The target is a bacterial DUF2267 domain-containing protein.

Target sequence: MSATGLDVFDTTLHKTNAWLKELMEELGLHDRHDAYHALRATLHALRDRLPIEEIAQLGAQLPMLVRGFYYEGWDPTDTPLRDRRPEAFLALVAQEFPSDELIDPEPIARAVFRVLARRVSEGEIEDVKHVLPAGIREFWP

Starting minibinder sequence: DDDDFIFSDEDIEFALKIANAASQEIPTELQKLEDDDDDDDDDEEKEKIQLAILLLKKYHEHMKEFIEFLEEKRKELEEEEQ

The two are predicted to dock like this:
Amino acid sequence: MSATGLDVFDTTLHKTNAWLKELMEELGLHDRHDAYHALRATLHALRDRLPIEEIAQLGAQLPMLVRGFYYEGWDPTDTPLRDRRPEAFLALVAQEFPSDELIDPEPIARAVFRVLARRVSEGEIEDVKHVLPAGIREFWP
Amino acid sequence: DDDDFIFSDEDIEFALKIANAASQEIPTELQKLEDDDDDDDDDEEKEKIQLAILLLKKYHEHMKEFIEFLEEKRKELEEEEQ
């Protein structure tokens, strides 16, 4: 019997809820769906700046459900994206929100990065920050 | 102990929505990567594509299994309401 398989399913929902609750607290959100969109948008923008080895290593430390939407829409042939400007990164974050909402992507990215820094191992976070452009690295705690 | 694994209707529906969205997208991405073995790619690009395929296949199977798990939990809760 693979207890690991069943434990992973229960654990991932529990951990995903914990990540989203923490993000809701960071951003003052009331709706878990809003935190999900913030996390998803920021993870996609981050993923697309990383070389594939870092994409896989970061992904391995995400709860399974988070990892699922982290890989959603991923095109490895176009990554890492070359535009090093922090404005380009933040534009990608904002792009995943409805165009009729006024969204400030910088607080969103900073909050997600704080959650990642608390939930993912210190060594992996250092590896991720090391490969990022300096302007984007500045969003990390 | 077992109480750590009890979830509300709202938790199950939220997770199903997210897992289904992710599961639907992954096969399209896999198909694009698998459709063509481009002999012009260098060895590093071929290795990158193969790693991506492996990752996506693994997580797609995990999402499908998780969706089945969640659907069974939802069915159990609906039967308790009857």
């Amino acid at each position: 019997m693979s207890a690991t398989g069943l434990d992973v399913f229960d654990t991932t929902l529990h951990k995903t809820n914990a990540w989203l609750k923490e993000l809701m607290e960071e951003l003052g959100l009331h709706d878990r769906h809003d935190a999900y969109h913030a996390l998803r948008a920021t993870l996609h923008a981050l993923r697309d700046r990383l070389p594939i080895e870092e994409i896989a290593q970061l992904g391995a430390q995400l709860p399974m459900l988070v990892r699922g939407f982290y890989y959603e829409g991923w095109d490895p042939t176009d990554t890492p994206l070359r535009d090093r400007r922090p404005e380009a990164f933040l534009a990608l974050v904002a792009q995943e929100f409805p165009s009729d909402e006024l969204i400030d992507p910088e607080p969103i990215a900073r909050a997600v990065f704080r959650v990642l820094a608390r939930r993912v191992s210190e060594g992996e976070i250092e590896d991720v920050k090391h490969v990022l452009p300096a302007g984007i690295r500045e969003f990390w705690p | 102990d077992d109480d750590d694994f009890i979830f509300s209707d709202e938790d199950i529906e939220f997770a199903l929505k997210i897992a289904n969205a992710a599961s639907q997208e992954i096969p399209t991405e896999l198909q694009k990567l698998e459709d063509d073995d481009d002999d012009d790619d260098d060895d590093e690009e071929k290795e990158k594509i193969q790693l991506a395929i492996l990752l996506l296949k693994k997580y797609h199977e995990h999402m499908k299994e998780f969706i089945e798990f969640l659907e069974e939990k939802r069915k159990e809760l609906e039967e308790e309401e009857q």

All structures and binding effects here are computed, not measured.

Trial 1 makes the changes E25->Q, E45->M and L55->I. Binder E25 lies against the like-charged target E72, E45 grazes target T77, and L55 rests on target A56, Y71 and W74. The predicted call: no difference, so the starting design remains the incumbent. Q25 removes the charge conflict and M45 settles onto T77, but I55 loses A56. Small gains and losses may cancel.

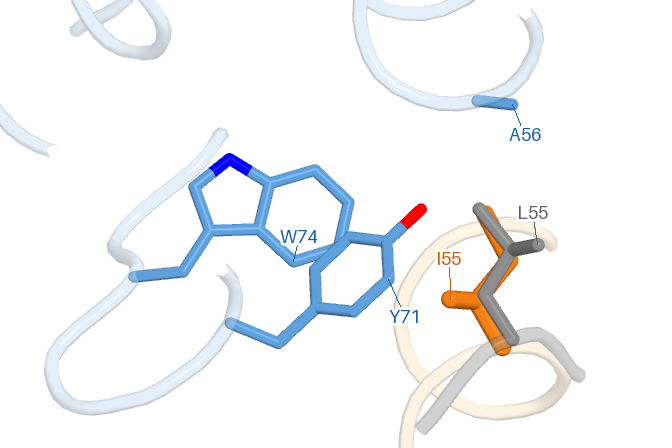
L55->I beside target A56, Y71 and W74, with the old side chain gray, the new one orange and target residues blue. Dashes in these pictures mark polar contacts in a single prediction; some don't hold up in repeat predictions, and the text doesn't count them.

Trial 2 combines K17->L, L33->F and Y59->Q. Binder K17 brushes target H33, L33 meets target P76, and Y59 lies on target R67 and Y71. Following these changes, predicted binding is essentially unaltered. F33 shifts to target T77 and Q59 hydrogen-bonds to R67. Possibly offsetting this, binder K48 loses its hydrogen bond to P76 and binder H62 leaves target M64.

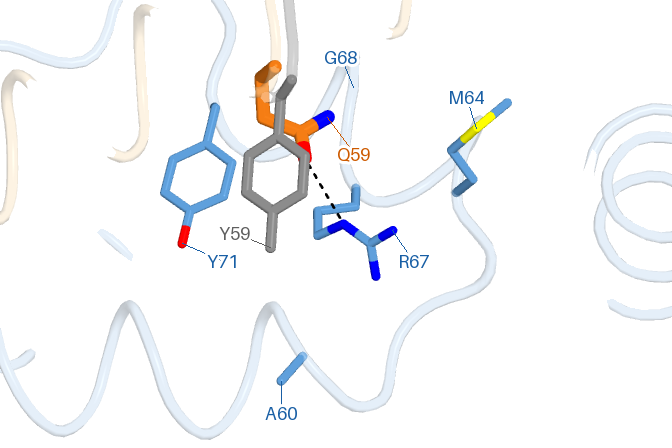
Y59->Q with target M64, R67 and Y71.

In trial 3, the binder receives F7->L, E65->Y and F66->I. Loop residue F7 covers target D10, L13 and H14; in helix 2, E65 touches target F9, and F66 touches target F9, T12, M64 and L65. The modelled outcome is a large decline. L7 keeps only L13, I66 loses T12, and Y65 stays on F9. The smaller side chains at 7 and 66 probably cover this surface less well, though no change is isolated.

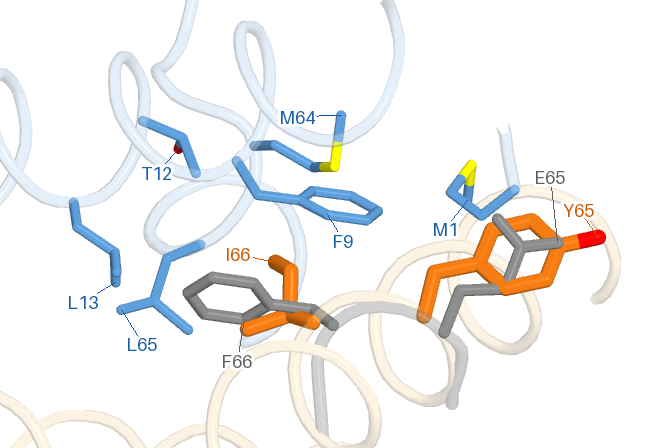
F66->I and E65->Y with target F9, T12, M64 and L65.

Trial 4 tests F5->Y alone, at a loop position touching target D10. The computed effect on binding is neutral. Y5 lies against target H14 instead, apparently an even trade.

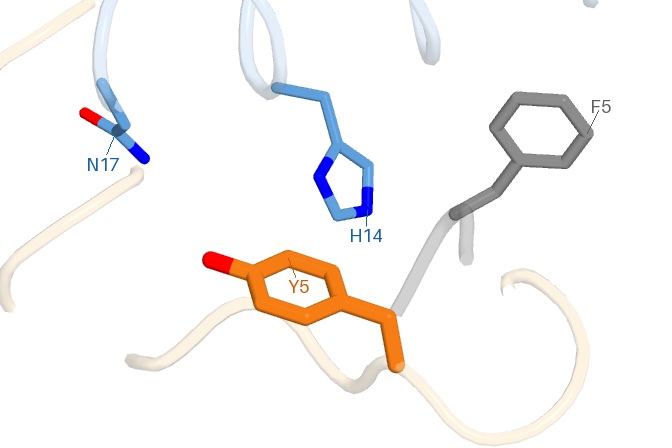
F5->Y near target H14 and N17, with the old binder laid onto the new pose.

Trial 5 makes E65->D, shortening a side chain that rests on target F9. As a result, predicted affinity is neither gained nor lost. D65 still reaches F9, so the extra length seems dispensable.

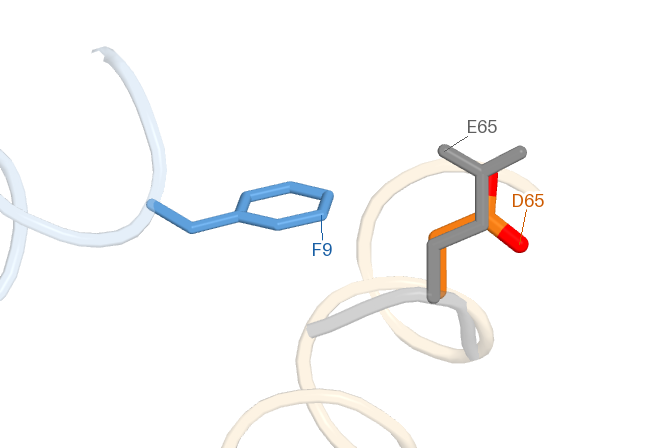
E65->D beside target F9.

Trial 6 brings A21->F, A22->M and F69->L. In helix 1, A21 skims target E72 and A22 sits on target G68; binder F69 meets target F9. The predicted call: worse. F21 reaches E72, M22 spans target G68, Y71 and E72, and L69 keeps F9, but binder M63 loses target L65 and G68. Added bulk in helix 1 may displace neighbouring packing, although L69 could share the blame.

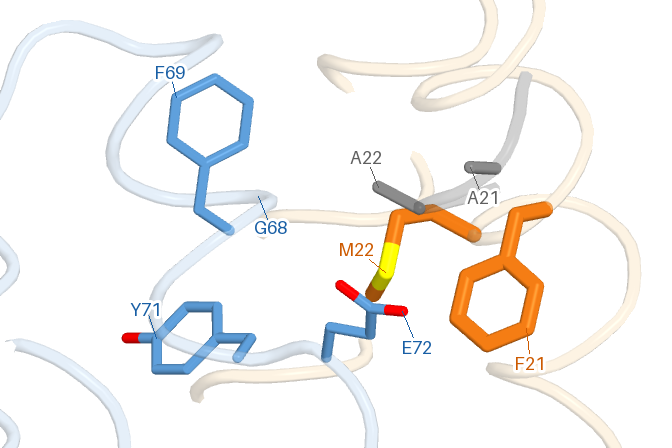
A22->M and A21->F with target G68, Y71 and E72.

Trial 7 makes F5->P, F7->Y and A15->S. Binder F5 touches target D10, F7 covers target D10, L13 and H14, and A15 grazes target L13 and L65. Following these changes, modelled binding stays about the same. P5 and S15 make only glancing contact, while Y7 loses H14, keeps L13 and hydrogen-bonds to D10. Read beside trial 3, this suggests that an aromatic ring suits position 7.

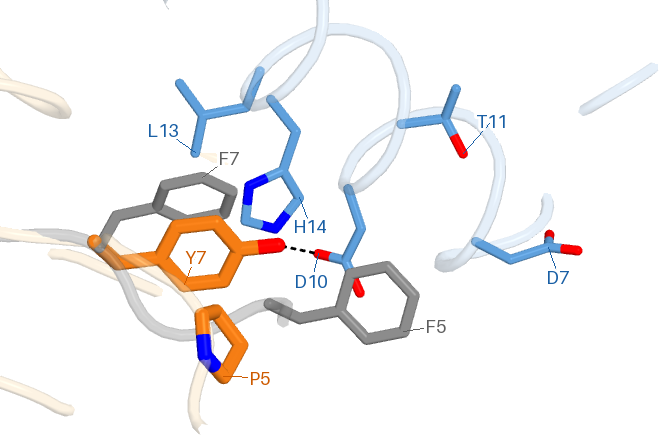
F7->Y and F5->P with target D10, L13 and H14.

In trial 8, one change is made to the binder: Y59->Q, where helix 2 meets target R67 and Y71. The predicted outcome is an improvement, and this design becomes the incumbent. Q59 keeps both partners, while binder A22 gains target F69 and binder F69 gains target D10. A slimmer polar side chain may let the helices seat better. The accompanying changes in trial 2 presumably masked this benefit.

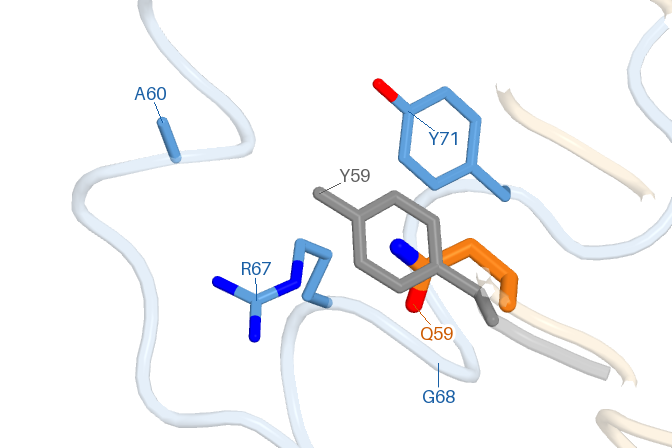
Y59->Q with target R67, G68 and Y71.

Trial 9 applies D3->V, K48->M and Q59->L. Binder D3 has no lasting contact, K48 leans on target I52 and hydrogen-bonds to the backbone of target P76, and Q59 touches target R67 and Y71. The computed effect on binding is strongly detrimental. V3 stays free, M48 touches I52, P76 and target T77, and L59 adds target G68, while binder L55 loses Y71. Methionine cannot donate lysine's hydrogen bond, and lost polarity at 48, 59 or both is a plausible cause.

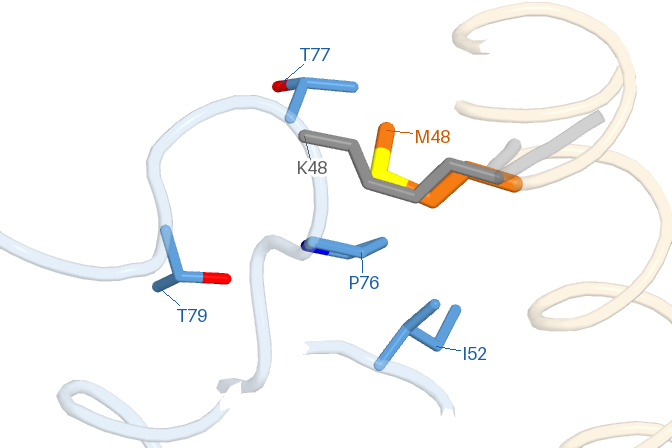
K48->M with target I52, P76 and T77.

Trial 10 makes A21->S, E45->V and E72->D. Binder A21 and E45 lightly touch target E72 and T77, respectively; the binder's own E72 has no stable partner. As a result of these changes, expected affinity neither rises nor falls. S21 hydrogen-bonds to target E72, while V45 and D72 are unengaged. The new bond may do little more than replace one with water.

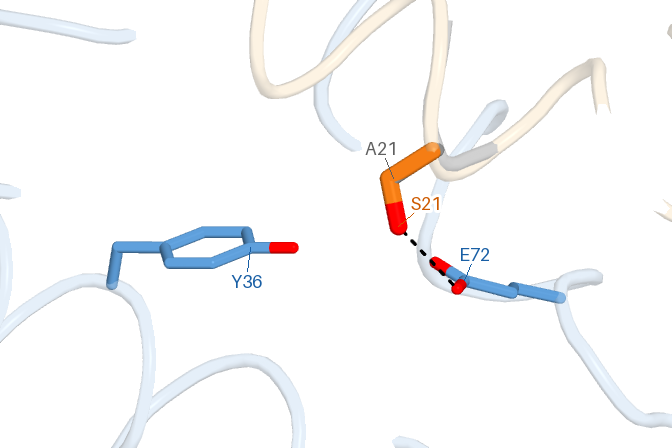
A21->S with target Y36 and E72.

Trial 11 combines A22->G, K48->Q and L51->Y. Binder A22 sits on target G68 and F69, K48 and L51 share target I52, and K48 bonds to the target P76 backbone. The predicted call: worse. G22 retains only faint contact, Q48 trades its partners for a hydrogen bond to target E53, and Y51 adds target A56. Binder L55 again loses target Y71. Glycine's poor helix propensity, the missing lysine or crowding by tyrosine could each contribute.

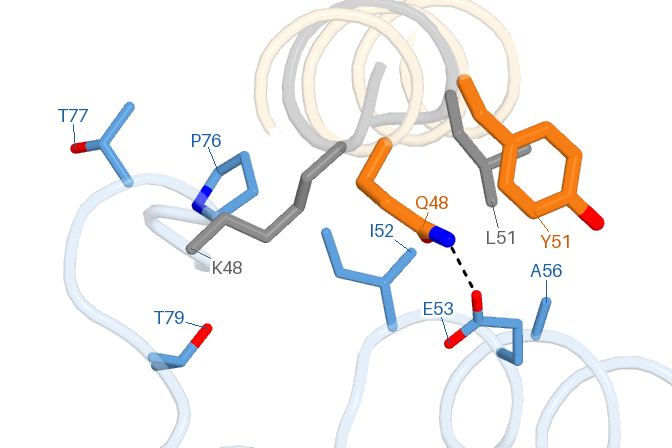
K48->Q and L51->Y with target I52, E53, A56 and P76.

Trial 12 makes F5->Y, D36->R and F66->L. Binder F5 now only brushes target D10, loop residue D36 is unengaged, and F66 covers target F9, T12, M64 and L65. Following these changes, predicted binding is enhanced, and all three pass into the incumbent. Y5 meets target H14, R36 reaches target T77, and L66 keeps all but M64. Binder A22 also gains a backbone hydrogen bond to target E72, while binder E10 loses one to target R32. Since F5->Y alone is neutral in trial 4, R36 or L66 seems the likelier source, but their effects cannot be separated.

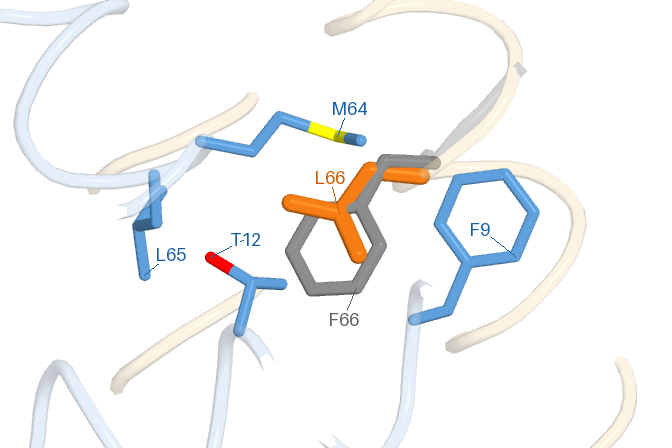
F66->L with target F9, T12, M64 and L65.

In trial 13, the binder receives E29->D, L55->I and E72->K. Binder E29 touches target G73, L55 lies on target A56, Y71 and W74, and binder E72 remains free. The modelled outcome is no real change. D29 hydrogen-bonds to the G73 backbone, K72 finds no partner, and I55 again loses A56, perhaps cancelling the new bond.

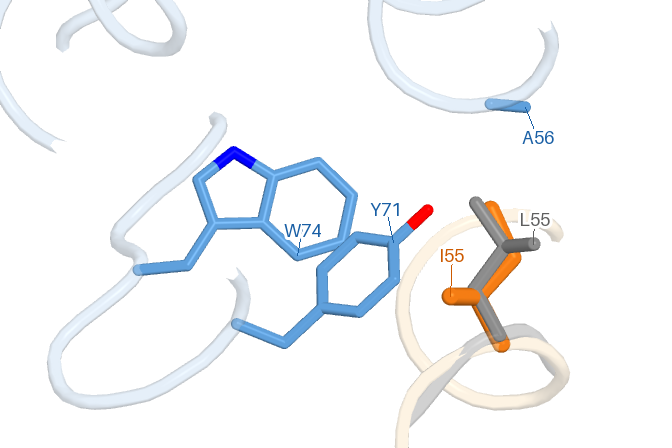
L55->I with target A56, Y71 and W74.

Trial 14 tests K17->F, at a helix 1 position that scarcely reaches target H33. The predicted effect on binding is neutral. F17 lies against target H33 and Y36; the contacts do not explain why this brings no gain.

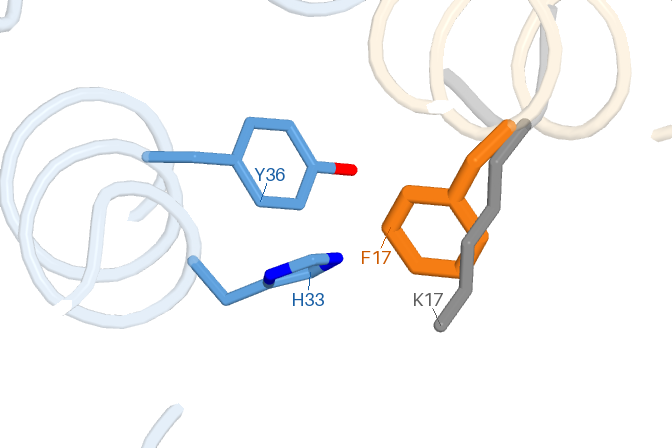
K17->F with target H33 and Y36.

Trial 15 makes Y5->L, removing a ring that rests on target H14. As a result, computed affinity is neither gained nor lost. L5 touches target D10 instead. This loop position appears tolerant, consistent with trials 4 and 7.

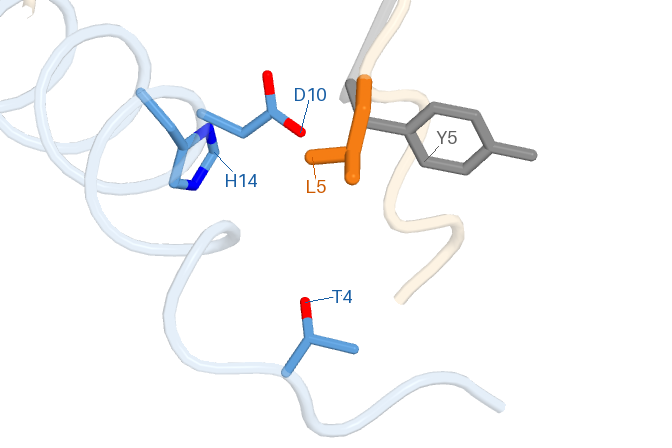
Y5->L with target T4, D10 and H14.

Trial 16 brings D3->N, K17->E and F69->H. Binder D3 is unengaged, K17 grazes target H33, and binder F69 meets target F9. The predicted call: no difference. N3 stays free, E17 hydrogen-bonds to H33, and H69 keeps F9 while bonding to target D10, which also forms a salt bridge with binder K73. The cost of shedding water may offset these polar gains.

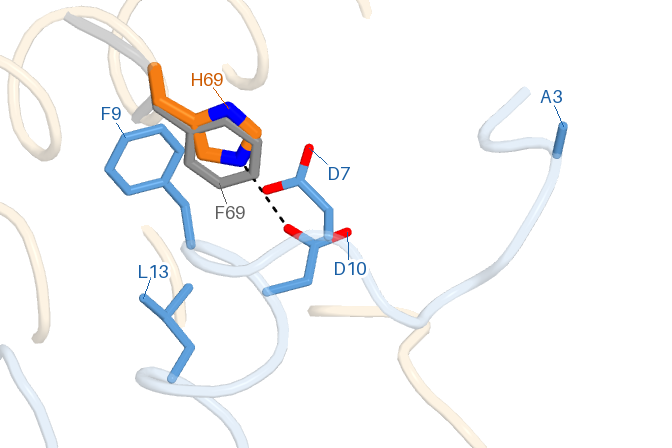
Binder F69->H with target F9, D10 and L13.

The best design overall is the incumbent from trial 12, carrying F5->Y, D36->R, Y59->Q and F66->L. It is predicted to bind better than the start, and its interface is modelled with confidence.

Final sequence: DDDDYIFSDEDIEFALKIANAASQEIPTELQKLEDRDDDDDDDEEKEKIQLAILLLKKQHEHMKELIEFLEEKRKELEEEEQ

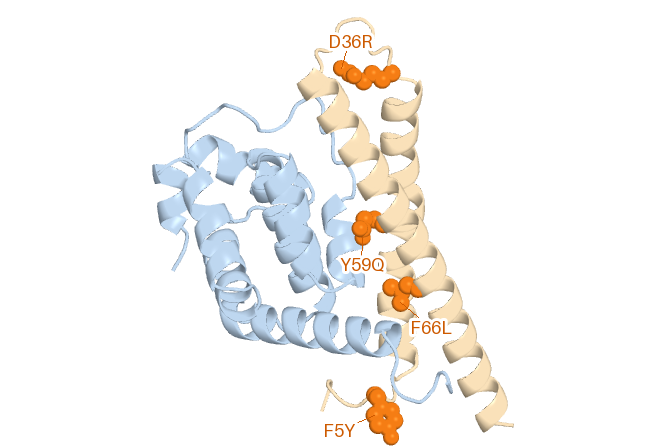
The final complex, with the target pale blue, the binder pale orange and side chains that differ from the start as orange spheres.

Against this target, the predictions favor a broad hydrophobic face with a few polar anchors. In helix 1, binder F14 covers target L20, R32 and H33, I18 meets target Y36, L65 and F69, and D11 forms a salt bridge with R32. In helix 2, binder A52, L55 and L56 gather around target Y71 and W74, and M63 covers target M64, L65 and G68. Of these, only position 55 is varied, so the others' importance is inferred from structure.

The clearest preference is glutamine over tyrosine at binder position 59. Combined changes more tentatively favor an aromatic ring at 7, alanine at 22, lysine at 48 for the target P76 backbone, and arginine at 36 together with leucine at 66. Positions 5 and 17 are permissive, and extra hydrogen bonds do not reliably help. The predictions advise against combinations that crowd positions 21 and 22, strip the side chain from 22, replace K48, or pair leucine at 7 with isoleucine at 66.